User: The target is a 4Fe-4S ferredoxin-type domain-containing protein from unclassified Elusimicrobiota: MTSEQLRMLAALMEIELEFLEECVRCGAVCLEEQPESGPELTPAQLARLRRLQRLCRSLDIDVFAGCIIVDLLDRMDELQSELQRRRGRDESSFGSAGAPPD

The starting binder is a nanobody: QVQLQESGGGLVQAGGSLRLSCAASGSSISNDSVGWYRQAPGKQRELVAAIKSDGTTLYANSVKGRFTISRDNAANTVYLQMNSLKPEDTAVYYCNVVRFESPDTVEDYWGQGTQVTVSS

Predicted complex (target, then binder):
Amino acid sequence: MTSEQLRMLAALMEIELEFLEECVRCGAVCLEEQPESGPELTPAQLARLRRLQRLCRSLDIDVFAGCIIVDLLDRMDELQSELQRRRGRDESSFGSAGAPPD
Amino acid sequence: QVQLQESGGGLVQAGGSLRLSCAASGSSISNDSVGWYRQAPGKQRELVAAIKSDGTTLYANSVKGRFTISRDNAANTVYLQMNSLKPEDTAVYYCNVVRFESPDTVEDYWGQGTQVTVSS
Repeated sequence: MTSEQLRMLAALMEIELEFLEECVRCGAVCLEEQPESGPELTPAQLARLRRLQRLCRSLDIDVFAGCIIVDLLDRMDELQSELQRRRGRDESSFGSAGAPPD
Repeated sequence: QVQLQESGGGLVQAGGSLRLSCAASGSSISNDSVGWYRQAPGKQRELVAAIKSDGTTLYANSVKGRFTISRDNAANTVYLQMNSLKPEDTAVYYCNVVRFESPDTVEDYWGQGTQVTVSS
């Protein structure tokens, strides 16, 4: 990712350039070259970065510390989603009429 | 939900001009950020022009001075005026609309792309 492309991406996504640069440096986002598509921010990645920025400002912490917190929050969401899928699968397996097990 | 349709691409000789259009339907994009990307065969997609929600524009150095992005809110359309075209500008051009529903909620929309071919 060139610094020019990073600057333009920050403008398009309406993120402060210095914050985005710090996020790349800390590994909060990976803008590696891809064969079929260049570096890009998905809506999910952008939402995560905006949450990170808000967290860092609220707690007066640096981006590195904020990244750890956001990563843990993301992992918590994943575990909660997995628990809901297991509950749904288990209920289907034990007698949900007309629903095949997954 | 927003549907995007690019148009205005085609074949043009070097030094020529084209105007690309990104027409939006479904809802207004007047408060959204819009970018034009391009992707040449075997190359990565690159962002060449952007217009922010507040109207601020930015350009890649390779197109600065030759390309102009603009927005017509009444037509719900964003344009890319491309002047002094070079063979290096040959690519599929994509419109990307970025919408900020809330501080933590972002949506984006992409068109299918329009081919621009610049012959020497």

Where do they meet?

Reply: Nothing here has been made or assayed, so structures and binding effects alike are predictions. Numbering is sequential along each chain, with no antibody scheme.

The nanobody's CDR1, CDR2 and framework gather around the target helix bearing M8, A11, L12 and M13, and the loop residue E14 just beyond. CDR3 reaches across to target P43, L46, R50 and R54 on another helix, while the framework also meets the loop preceding it.

User: What does S33N/D108S do?

Reply: Predicted affinity rises, and this variant becomes the working design. In CDR1, N33 keeps serine's hydrogen bonds to target E14 and the L12 backbone. In CDR3, S108 rests against target P43 as aspartate does. Binder K52 also gains a salt bridge to target E14, which may help, but neither substitution can be credited alone.

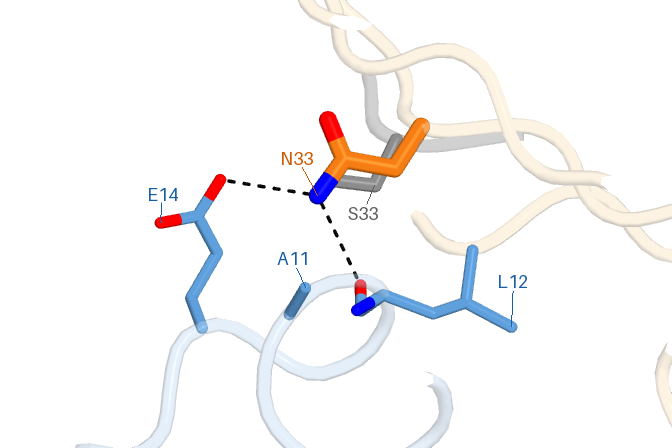
Binder S33N beside target A11, L12 and E14, with the old side chain gray, the new one orange and target residues blue. Each close-up shows one of several predicted models, with close polar atoms joined by dashes; a bond that most other predictions lack is treated as absent in the text.

User: How about S102D/V106I?

Reply: Predicted affinity is about the same, so the working design stays. Isoleucine at CDR3 position 106 adds target A47 to valine's contact with L46, without evident benefit. Binder position 102 has no lasting target contact with either side chain.

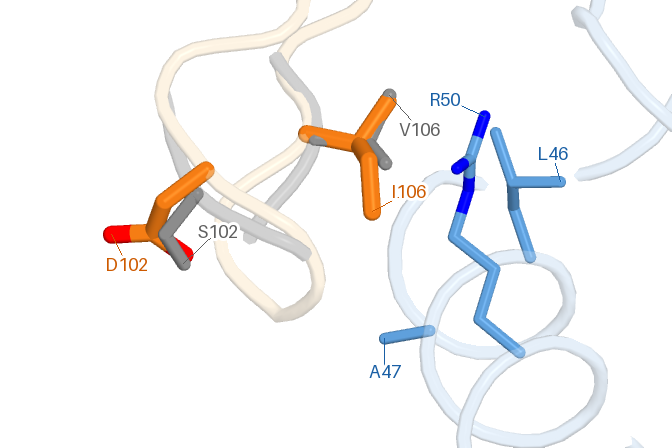
Binder V106I/S102D with target L46, A47 and R50.

User: And G35P/K52Q?

Reply: It is a comparable predicted binder and is not kept. P35 in CDR1 meets target L12 more fully than glycine does, but binder Y37 and V98 lose touch with that leucine. In CDR2, Q52 trades the salt bridge with target E14 for a hydrogen bond to the A11 backbone. Gains and losses may cancel.

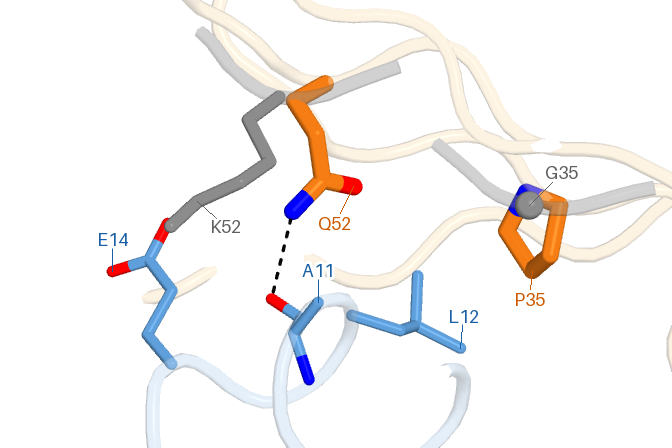
Binder K52Q/G35P near target A11, L12 and E14.

User: What happens with V106F?

Reply: This variant is expected to be a stronger binder and becomes the working design. Where valine reaches only target L46, phenylalanine also lies against M13, T42 and P43. The large nonpolar ring probably fills space between the two target helices. Binder Y37 picks up target P39 as well.

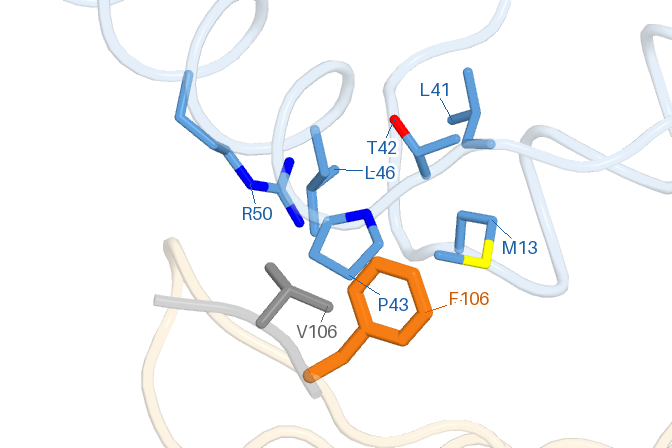
Binder V106F among target M13, L41, T42, P43, L46 and R50.

User: What about L58F/P103V?

Reply: Predicted affinity holds level, and neither substitution is retained. F58 in CDR2 touches target M8 and A11 just as leucine does. CDR3 position 103 hydrogen-bonds to target R50 through its backbone, which valine supplies as well as proline.

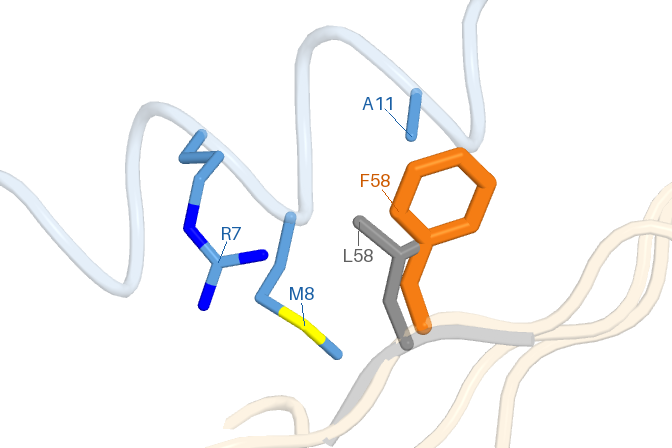
Binder L58F beside target R7, M8 and A11.

User: How does N33D/K52Y fare?

Reply: Predicted affinity falls sharply, so the working design stands. The variant cannot be placed reliably on the target, leaving its contacts unknown. Binder N33 and K52 both engage target E14 in the working design, so adding a negative charge while removing a positive one plausibly repels that glutamate. Tyrosine's bulk could also contribute.

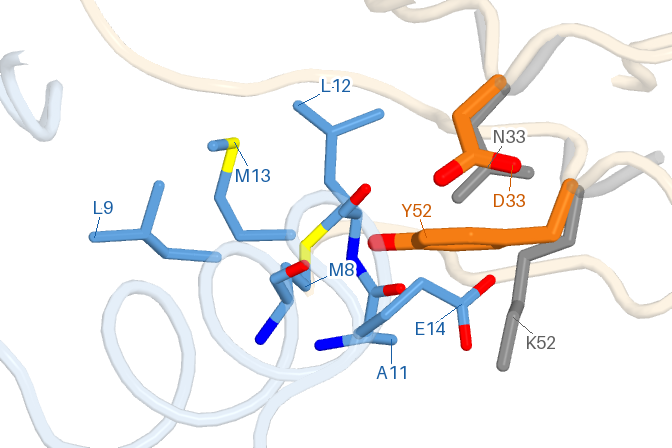
Binder K52Y/N33D laid onto the earlier design's pose, with target M8, L9, A11, L12, M13 and E14.

User: And D104W/F106L?

Reply: It is a poorer predicted binder and is dropped. W104 in CDR3 leans on target R54 but gives up aspartate's salt bridge to it and its contact with R50. L106 keeps target P43 and L46 while losing M13 and T42. Either the lost charge pair or the reduced coverage could matter.

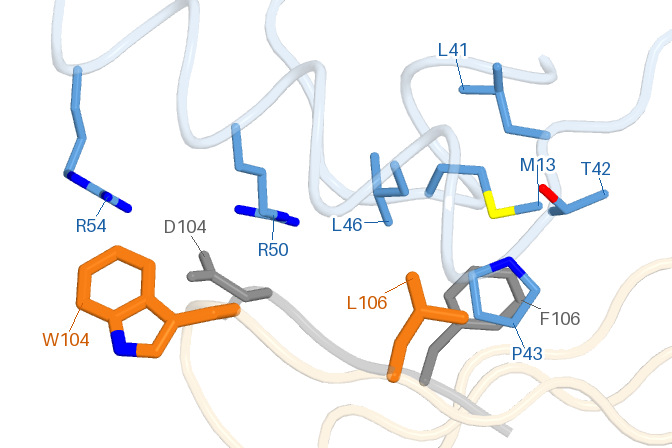
Binder F106L/D104W with target M13, L41, T42, P43, L46, R50 and R54.

User: What does F100N/D104Y do?

Reply: This is expected to be a weaker binder, so it is set aside. In CDR3, F100 covers target M13, E14 and L46, whereas the small, polar asparagine offers only a hydrogen bond to R50. Y104 merely grazes target R54, with no salt bridge. Binder K52 and P103 also lose their polar links to the target, so the cause may be shared.

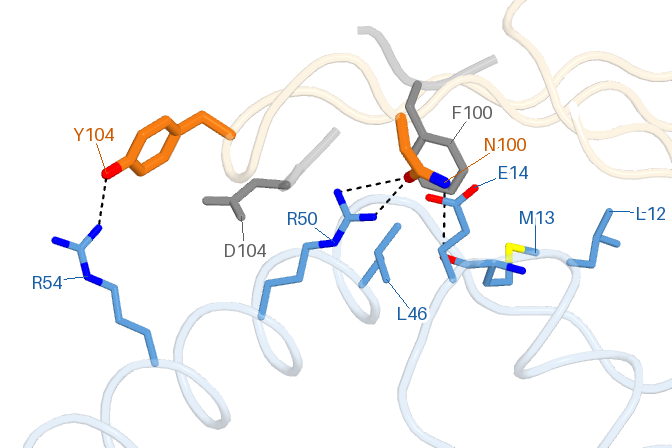
Binder F100N/D104Y near target L12, M13, E14, L46, R50 and R54.

User: What about F100Y?

Reply: Predicted affinity falls, and F100 stays. Tyrosine retains the ring's contacts and adds a hydrogen bond to the target M13 backbone, while binder K52 loses its salt bridge to target E14. The contacts do not clearly explain the decline, though taking a hydroxyl out of water can cost more than a new bond repays.

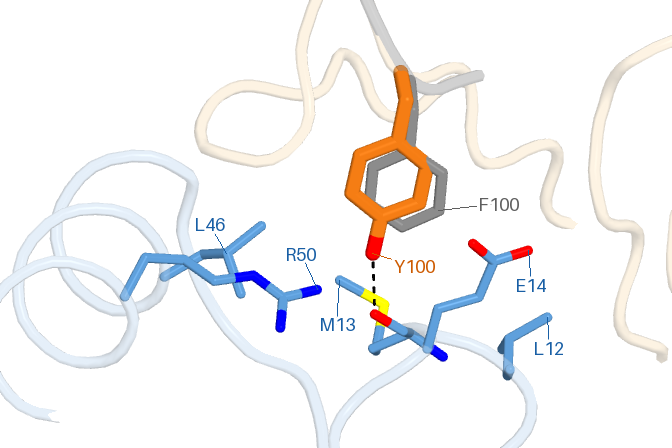
Binder F100Y beside target L12, M13, E14, L46 and R50.

User: And K52R/L58Q?

Reply: This pair makes a better predicted binder and enters the working design. Arginine replaces lysine's salt bridge to target E14 with close contact, still touches A11 and adds a hydrogen bond to its backbone. Q58 keeps leucine's contacts with target M8 and A11, and binder A50 now meets target L12. Arginine's broad, hydrogen-donating tip may suit this helix end, but neither substitution is isolated.

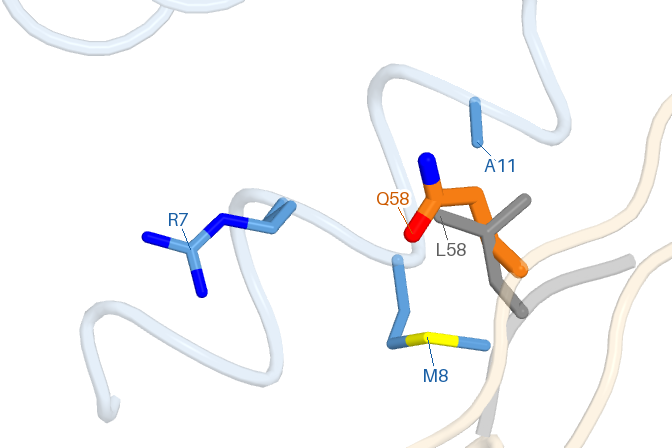
Binder L58Q with target R7, M8 and A11.

User: What does F106L do by itself?

Reply: Predicted affinity drops, so phenylalanine remains. Leucine again reaches target P43 and L46 but misses M13 and T42. With binder D104 untouched, this suggests that position 106 needs the ring's reach as well as nonpolar character.

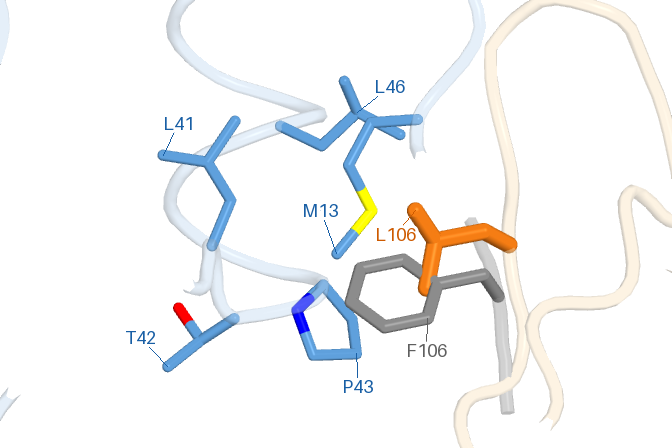
Binder F106L among target M13, L41, T42, P43 and L46.

User: How about N33V/F100Y?

Reply: The variant is expected to be a much weaker binder and is discarded. It docks differently, with V33 against target I69, L72 and L73, and Y100 among target R51, L73, D74 and D77. Valine's side chain cannot form asparagine's hydrogen bonds to target L12 and E14, which may help dislodge a binder already carrying the unfavorable F100Y.

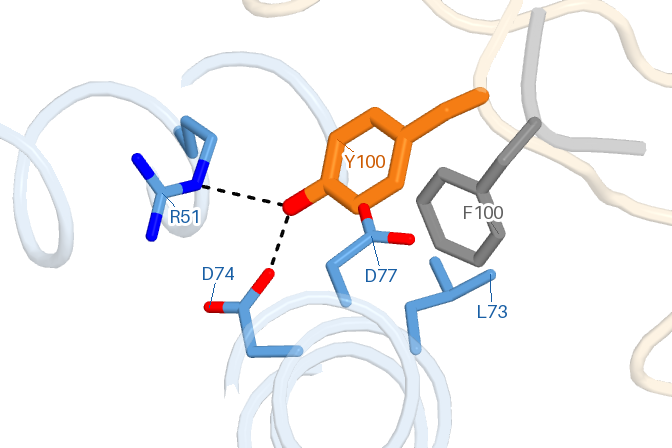
Binder F100Y with target R51, L73, D74 and D77, the old binder laid onto the new pose.

User: What happens with A50I/F106Y?

Reply: It is a poorer predicted binder, leaving the working design unchanged. Y106 keeps phenylalanine's contacts and hydrogen-bonds to the target L41 backbone. I50 in CDR2 touches target A11 as well as L12, but binder L47, R52 and Q58 lose close contact with target L12, A11 and M8, respectively. Crowding by isoleucine or burial of the hydroxyl could be responsible.

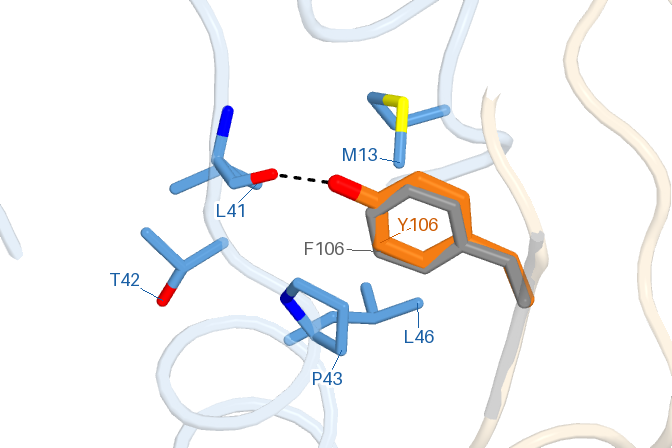
Binder F106Y near target M13, L41, T42, P43 and L46.

User: And P103A?

Reply: Predicted affinity hardly moves, and proline stays. Alanine preserves the backbone hydrogen bond to target R50, so proline's ring appears dispensable.

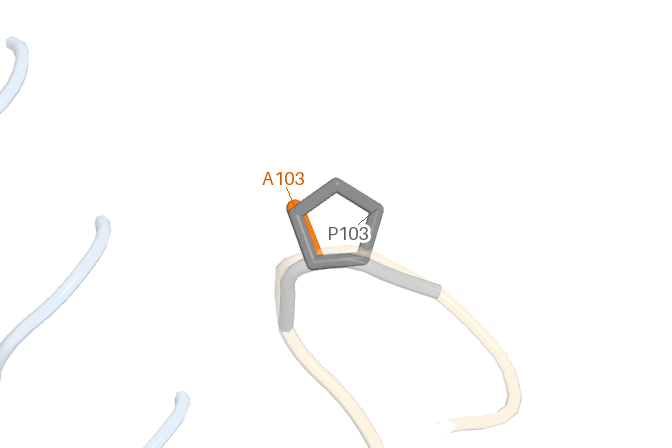
Binder P103A, with no target residue close enough to draw.

User: What about R52Y/P103Q?

Reply: Predicted affinity falls steeply, and the pair is rejected. Y52 sits against target A11 and L12, losing arginine's contact with E14 and its bond to the A11 backbone. Binder Y37, A50 and Q58 lose interactions too. Q103 keeps the backbone bond to target R50, making the bulky tyrosine the likelier cause, though it is not examined alone.

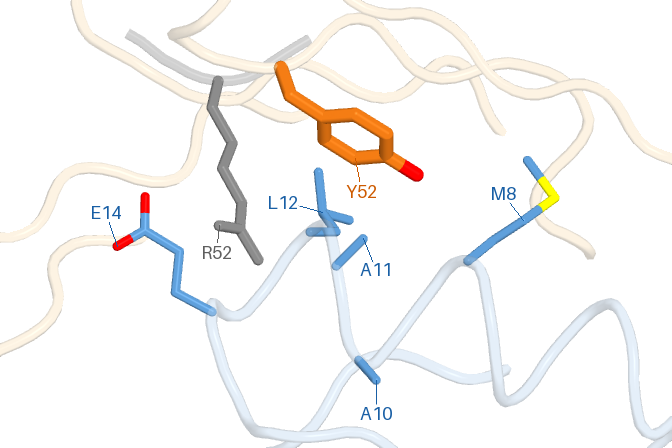
Binder R52Y beside target M8, A10, A11, L12 and E14.

User: How does T105D fare?

Reply: It is expected to bind about equally well and is not adopted. Threonine at this CDR3 position only brushes target L46, and aspartate only skims P43 and L46, probably too lightly for the charge to matter.

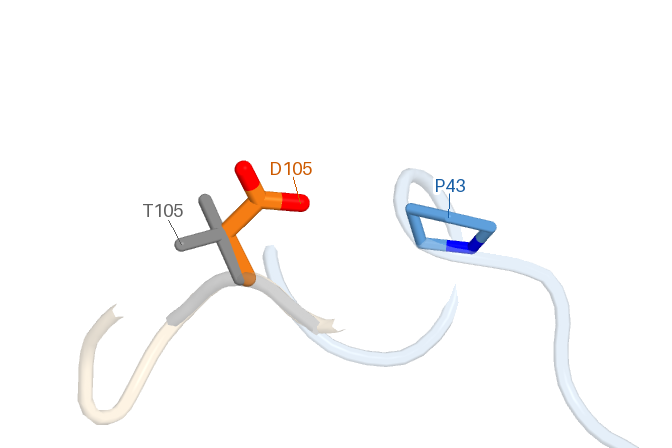
Binder T105D near target P43.

User: And Y59K/P103N?

Reply: Predicted affinity is essentially unchanged, so the working design stands. In CDR2, Y59 scarcely reaches target M8, while K59 forms a backbone hydrogen bond to target R7 with no apparent gain. N103 retains the backbone bond to target R50.

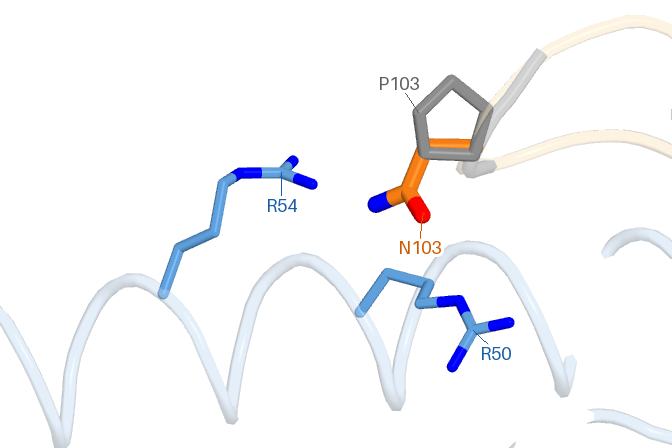
Binder P103N with target R50 and R54.

User: Which design comes out best, and what does this target want?

Reply: The best carries S33N/K52R/L58Q/V106F/D108S. It has a confidently modelled interface and is expected to be a far stronger binder than the start: QVQLQESGGGLVQAGGSLRLSCAASGSSISNDNVGWYRQAPGKQRELVAAIRSDGTTQYANSVKGRFTISRDNAANTVYLQMNSLKPEDTAVYYCNVVRFESPDTFESYWGQGTQVTVSS

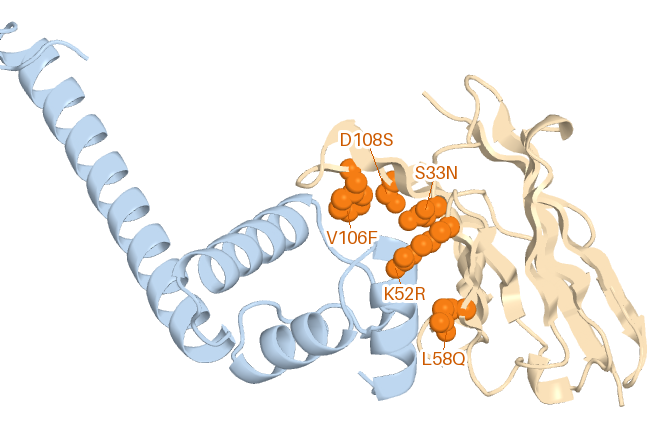
The whole final complex, with the target pale blue, the binder pale orange and side chains that differ from the start as orange spheres.

The predictions favor phenylalanines at binder positions 100 and 106, covering target M13 and L46. Tyrosine at 100 and leucine at 106 each lower predicted affinity, so both nonpolar character and reach seem to count.

Around target A11, L12 and E14, they favor hydrogen-bond donors, binder N33 and R52, with a small A50 nearby. An acidic D104 appears to suit target R54. These preferences rest on paired substitutions and are less certain, and binder Q58 and S108 may simply be passengers. Framework Y37, L47 and N61 also support the interface but are never varied, while binder positions 103 and 105 tolerate the changes tried.

The predictions argue most strongly against pairs that put tyrosine at binder position 52, or aspartate or valine at 33. They also give no reason to add a hydroxyl to either phenylalanine just to gain a hydrogen bond.